User: The target is a 2Fe-2S ferredoxin-type domain-containing protein from Pseudomonadota.

Target sequence: MALLKFVDFGGAEAQVEIDDGLSIMEGAVGAGIDGIDADCGGQLSCATCHVYLGEDWLDRVEPMSEEEDALLDFAVDRRPTSRLCCQITVHPEMDGMTIHIPATQATA

Starting minibinder: SLLLRKFEFYYNKIEKYRNDKLSAKDALRYIREALLLFESEMEARTFARDIEWFIFYENDPEMQKKAAKLAAIMIRKIMRKLANQ

Co-folded model of the target and the binder:
């Protein structure tokens, strides 16, 4: 389990406890976090669970797959810290991690 | 298997397009034909999205190639699954 902080584009914060083994997307959707549409439910068939990680976390989560990297080219406002949060599994080391929600998700 | 060889054919055509050895018009035809080979409805819907993006970006060659890349990646995943059967 880890307590994650979600920060939306306007700076509003929400903390969510997410069980180990769930994706960040599953926890966020389950907690009612706005701004993560997750239209495909984590099946890598959309780019609507786009988030930005802190730079210090890029090397501490699962490496980005070829498929995720290619799909992120269709996300709105891709940055070097962009991930599809359905591809990141929660573990206890993530306690205190901040997830930044972009202003807009791609159209599915 | 015959299905594996059919997917290999389309994979190679998509790769020719990505390497500027096939026109976008011909690539679209092959990508649409490859859709007919998918047996999983979920995988077919995902592949159809790649087709839609390929069409949508007809005036943006860089994005069109990115849509073709997604299509090629998906075919390659299917080929690996079929090779393991």
């Amino acid at each position: 389990m880890a307590l994650l902080k979600f920060v939306d584009f306007g700076g509003a914060e929400a903390q969510v406890e997410i069980d180990d083994g769930l994706s960040i997307m599953e926890g966020a959707v389950g907690a009612g976090i706005d701004g993560i549409d997750a239209d495909c439910g984590g099946q890598l068939s959309c780019a609507t669970c786009h988030v930005y990680l802190g730079e210090d976390w890029l090397d501490r989560v699962e490496p980005m797959s070829e498929e995720e990297d290619a799909l992120l080219d269709f996300a709105v406002d891709r940055r070097p810290t962009s991930r599809l949060c359905c591809q990141i599994t929660v573990h206890p080391e993530m306690d205190g991690m901040t997830i930044h929600i972009p202003a807009t998700q791609a159209t599915a | 298997s015959l299905l594996l060889r059919k997917f290999e054919f389309y994979y190679n055509k998509i790769e020719k397009y990505r390497n500027d050895k096939l026109s976008a018009k011909d690539a679209l035809r092959y990508i649409r034909e490859a859709l007919l080979l998918f047996e999983s409805e979920m995988e077919a819907r995902t592949f159809a999205r790649d087709i839609e993006w390929f069409i949508f970006y007809e005036n943006d060659p860089e994005m069109q190639k990115k849509a073709a890349k997604l299509a090629a990646i998906m075919i390659r995943k299917i080929m690996r699954k079929l090779a393991n059967q």

Expert: All structures and outcomes here are a model's predictions, plausible but unconfirmed by measurement.

User: What does L70F do in the binder's fourth helix?

Expert: L70F is predicted to weaken binding greatly. The leucine rests against target A70, L71 and F74, whereas the mutant cannot be placed reliably. A rigid aromatic ring may be too bulky for this hydrophobic patch. The starting sequence remains the working design.

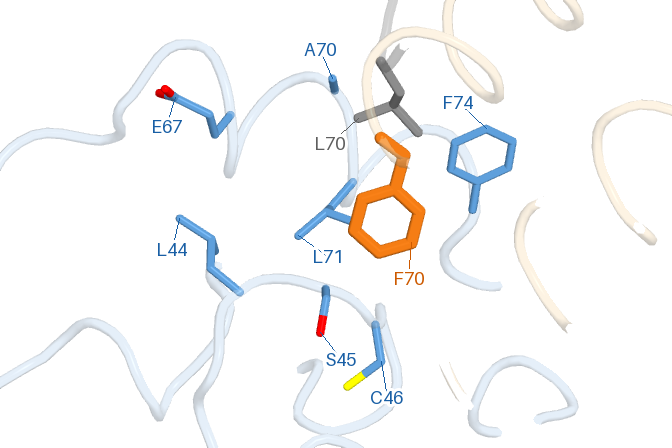
L70F, with the old side chain gray, the new one orange, and target residues including A70, L71 and F74 blue. In every panel, a dashed line is a polar contact in that particular model; the description keeps to bonds found in a majority of the models.

User: What about W53R, in helix 3?

Expert: W53R outperforms the start in silico and becomes the working design. Tryptophan lies against target L71 and F74. Arginine gives up L71 but keeps F74, and hydrogen-bonds to the target backbone at S45 and A108. Its advantage probably comes from combining a nonpolar stem with a tip that donates hydrogen bonds.

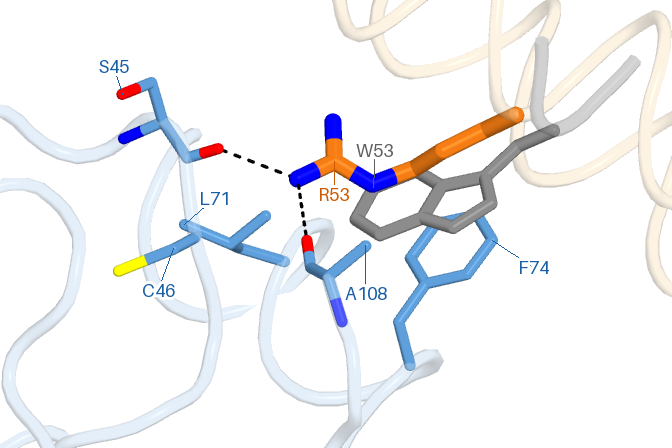
W53R beside target S45, L71, F74 and A108.

User: And L36K with M63K?

Expert: This mutant is far inferior by the score, and its placement is uncertain. Binder L36, in helix 2, has no lasting target contact, while M63, in helix 4, touches target F74. Lysine could spoil that nonpolar contact or disturb the binder's own fold.

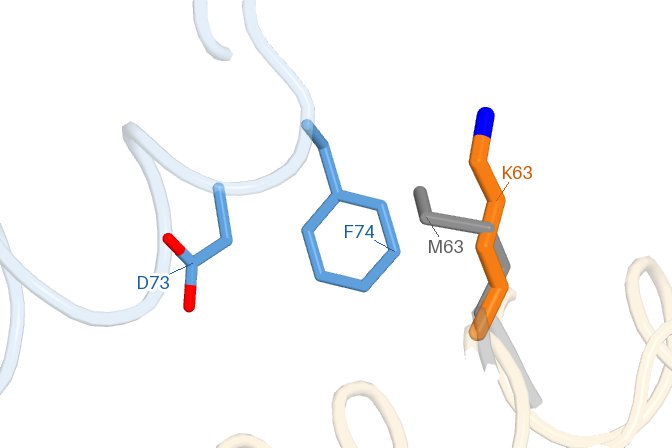
M63K near target D73 and F74.

User: How do R49Q and I73V fare together?

Expert: The pair is much less likely to bind, by the model. Binder R49, in helix 3, hydrogen-bonds to the backbone of target S45, and binder I73, in helix 4, leans on target E66 and E67. With both shortened, no dependable complex emerges, and neither substitution can be blamed alone.

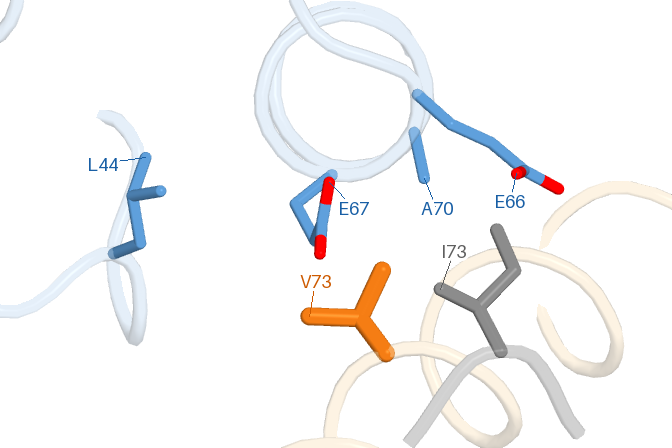
I73V near target L44, E66, E67 and A70.

User: What happens with R49V and R80K?

Expert: They make a poorer predicted binder. Valine still touches target S45, but its side chain cannot supply arginine's hydrogen bond, a plausible cost. Binder T46 also loses target S45, while binder M74 gains contact with target E67. Neither residue at binder position 80, in helix 4, steadily engages the target here.

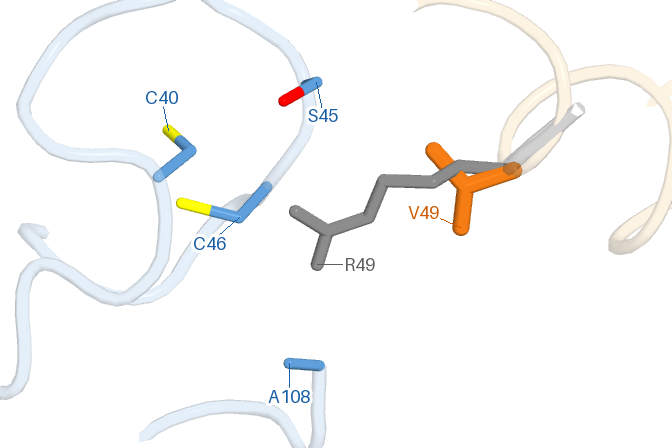
R49V beside target C40, S45, C46 and A108.

User: And R49E plus I73F?

Expert: That combination underperforms badly in silico, leaving no trustworthy arrangement. Glutamate cannot donate arginine's hydrogen bond to target S45, and brings negative charge toward an acidic target. Phenylalanine might also crowd target E66 and E67, where isoleucine fits.

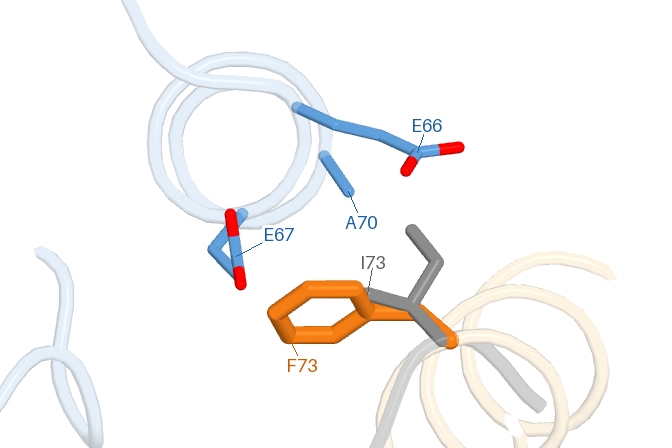
I73F overlaid on the working design's pose, near target E66, E67 and A70.

User: What about I14V, M42R, R53Y and F56K?

Expert: Together they are predicted to weaken binding. In helix 3, binder R42 adds a hydrogen bond to target Q43, which methionine only touches. Binder Y53 keeps target F74 but loses the backbone bonds to S45 and A108, which may outweigh that gain. Binder positions 14 (helix 1) and 56 (helix 3) make no persistent target contact before or after.

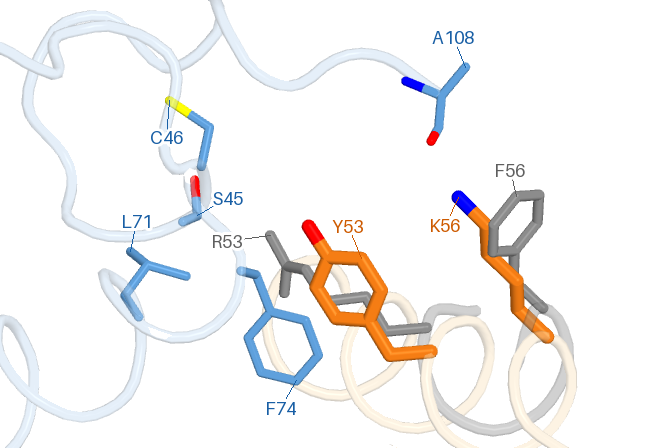
R53Y and F56K, with target S45, L71, F74 and A108.

User: How does R53I with I73H compare?

Expert: It is a much poorer predicted binder, with no reliable docking. Isoleucine cannot reproduce arginine's bonds to target S45 and A108, and histidine puts a polar ring where an aliphatic side chain meets target E66 and E67. Either could matter.

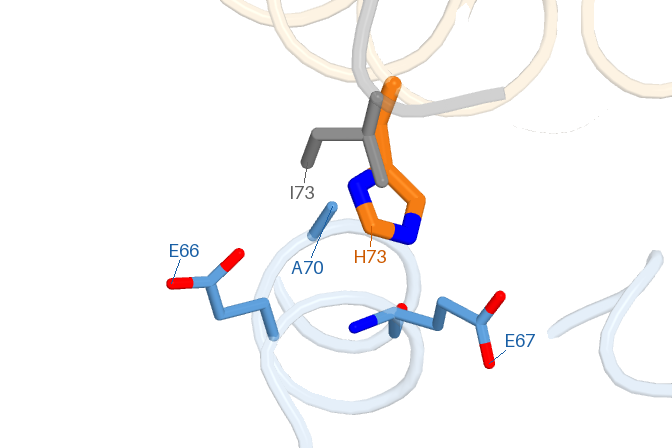
I73H beside target E66, E67 and A70.

User: And R49L with M63I?

Expert: This pair is markedly inferior by the score, and its contacts are unresolved. Leucine removes the side-chain donor to target S45, while branched isoleucine may fit target F74 less readily than flexible methionine.

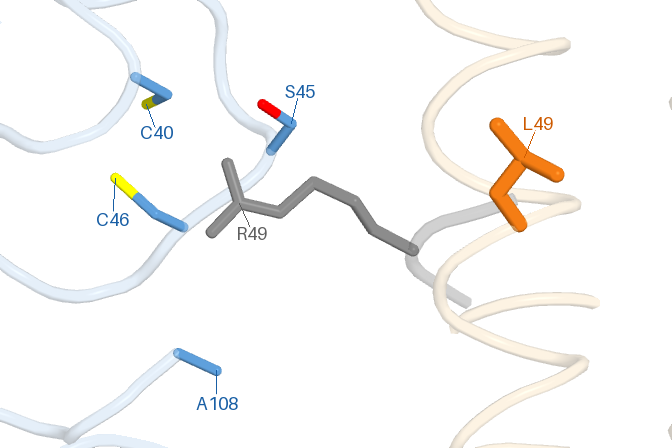
R49L superimposed on the working design's pose, near target C40, S45 and C46.

User: What do I14V, I31M, E43D and R53K do?

Expert: They make binding far less likely, by the model, which finds no convincing complex. Binder I14, I31 and E43, in helices 1, 2 and 3, lack steady target contacts. Lysine keeps the charge of binder R53 but may not bridge target S45 and A108 as arginine's broader tip does. Effects on the fold are also possible.

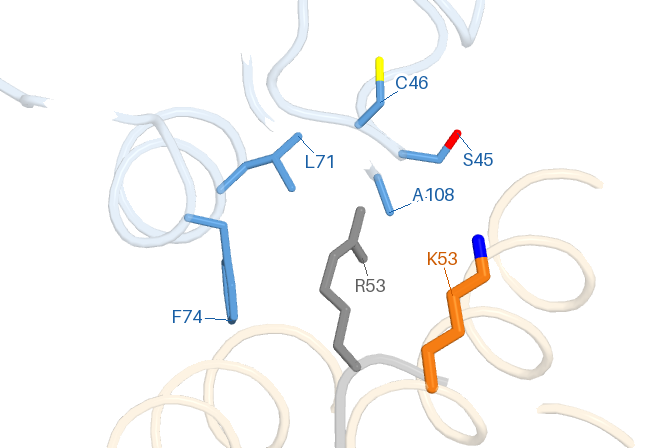
R53K overlaid on the working design's pose, beside target S45, F74 and A108.

User: What about R53T, I73K, K77H and R80K?

Expert: This mutant underperforms severely in silico and has no well-defined placement. Threonine is probably too short to span target S45, F74 and A108 like arginine. In helix 4, the substitutions also replace the isoleucine against target E66 and E67 and a lysine that grazes E67, so the cause is unclear.

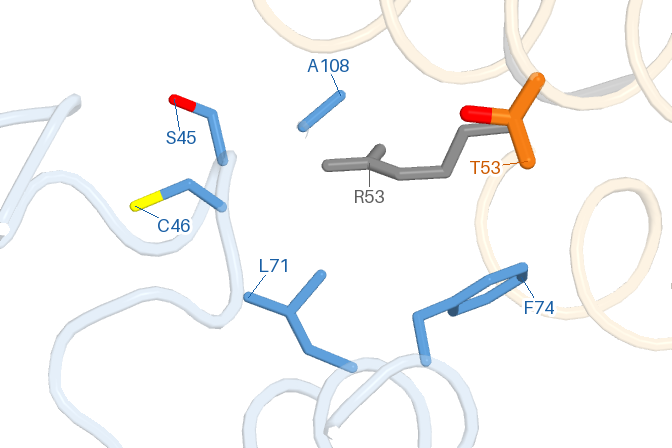
R53T mapped onto the working design's pose, near target S45, F74 and A108.

User: And R49K with K69T?

Expert: These are predicted to weaken binding sharply, leaving the binder's position uncertain. Binder K69, in helix 4, only brushes target A70, whereas binder R49 bonds to target S45. Positive charge alone may be insufficient at 49, although K69T could contribute.

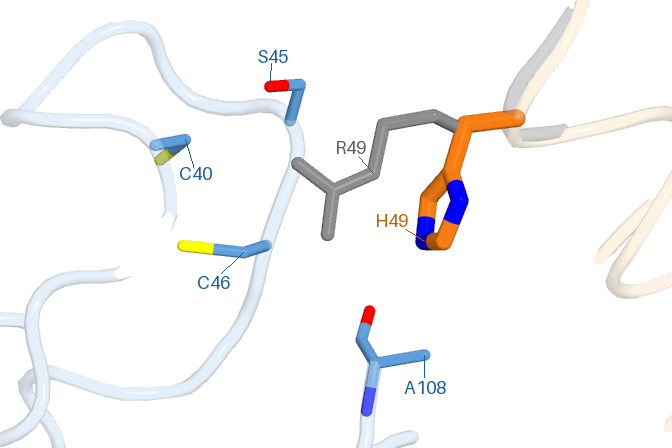
R49H overlaid on the working design's pose, near target C40, S45 and C46.

User: Going back a step, what about the mutant preceding that pair, with R49H, M63Y, L70S and I73H?

Expert: It is far inferior by the score and, like the R49K and K69T mutant, cannot be positioned with confidence. The original side chains meet target S45, E66, E67, A70, L71 and F74. Small, polar serine seems ill suited to leucine's hydrophobic patch, but too much changes to isolate a cause.

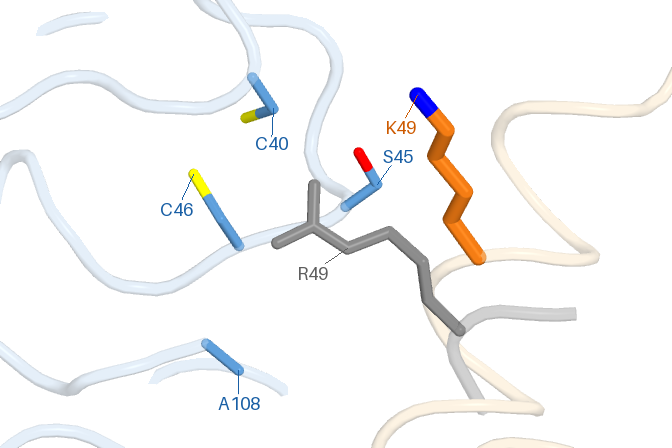
R49K superimposed on the working design's pose, near target C40, S45 and C46.

User: How do R49Y and R53A fare?

Expert: They yield a far poorer predicted binder, without a credible bound arrangement. Both binder arginines hydrogen-bond to the backbone of target S45. Alanine's side chain cannot do so, and tyrosine is probably an awkward substitute. The working design still carries only W53R.

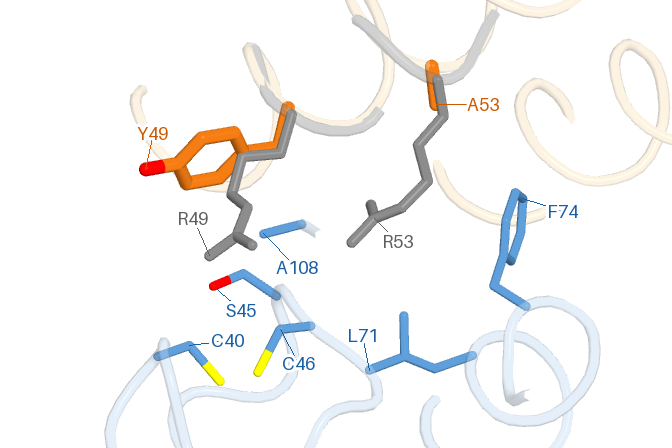
R49Y and R53A beside target S45, F74 and A108.

User: What about R53M with M74R?

Expert: This pair is predicted to strengthen binding and becomes the working design. Binder M53 keeps target F74 but gives up the backbone bonds. In helix 4, where M74 has no steady target partner, R74 hydrogen-bonds to the backbone of target L44 and forms a salt bridge with target E67. Binder R80 also pairs with target E66, while binder L70 loses target F74. The new polar contacts plausibly outweigh the losses.

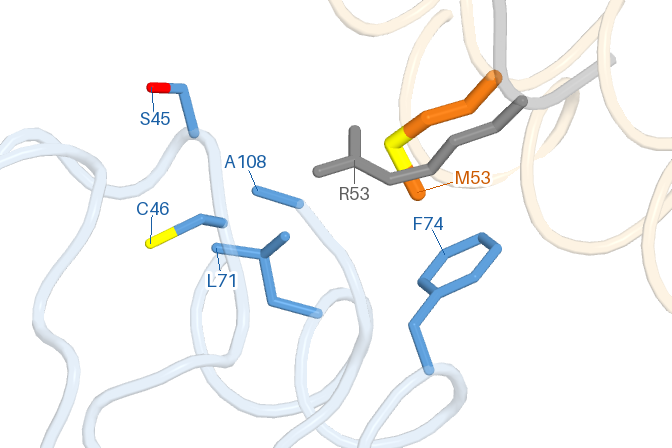
R53M near target S45, L71, F74 and A108.

User: And I73K with R76H?

Expert: This mutant is much less likely to bind, by the model, and is not kept. Binder K73 touches target E66 but loses E67. Nearby in helix 4, histidine reduces R76's salt bridge with target E66 to a hydrogen bond. Binder K69 gains a salt bridge to target D73, and binder R74 settles against target E67, apparently without compensating.

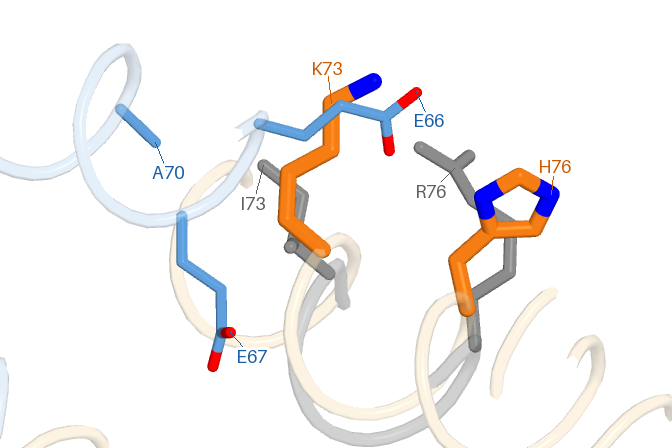
I73K and R76H beside target E66, E67 and A70.

User: What do T46I, E52K, M53R and I73V do?

Expert: They outperform the working design in silico and are carried forward. Binder R53 regains its backbone bond to target S45 while keeping F74. Like their predecessors, binder I46 touches target S45 and binder V73 touches target E66 and E67. Position 52, in helix 3, stays without steady contact, though lysine may suit the acidic target. Binder R49 now bonds to target S45 itself, binder L70 regains target F74, and binder K77 rests on target E67. No single substitution can take the credit.

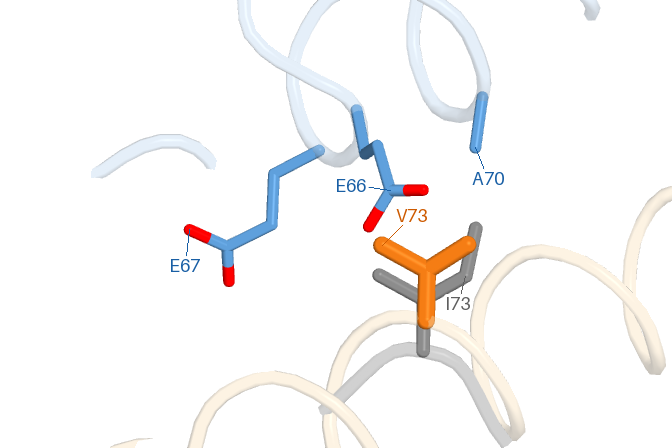
I73V near target E66, E67 and A70.

User: Which design is best overall?

Expert: That mutant, which is a far better predicted binder than the start and has a confidently modelled interface. It carries T46I, E52K, W53R, I73V and M74R.

Final sequence: SLLLRKFEFYYNKIEKYRNDKLSAKDALRYIREALLLFESEMEARIFARDIKRFIFYENDPEMQKKAAKLAAVRIRKIMRKLANQ

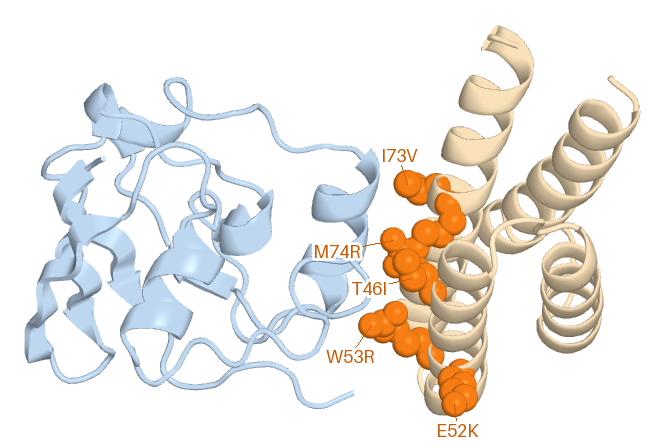
The final complex, with the target pale blue, the binder pale orange and side chains differing from the start as orange spheres.

User: What does this target want from a binder?

Expert: The predictions favor arginines at binder positions 49 and 53 for hydrogen bonds to the target loop at S45, with binder I46 alongside. Methionine at 53 is workable when accompanied by M74R.

They also favor nonpolar cover for target F74, supplied by binder Y57, M63, A67, L70 and the stems of R53 and K66. The target's acidic E66 and E67 suit an aliphatic residue at binder position 73, surrounded by positive partners: binder R74 and K77 for E67, and binder R80 for E66.

The clearest thing to avoid is phenylalanine at binder position 70. Replacing binder R49 or M63, or putting charged or ring-bearing residues at 73, also looks unfavorable, though that evidence comes only from combined substitutions.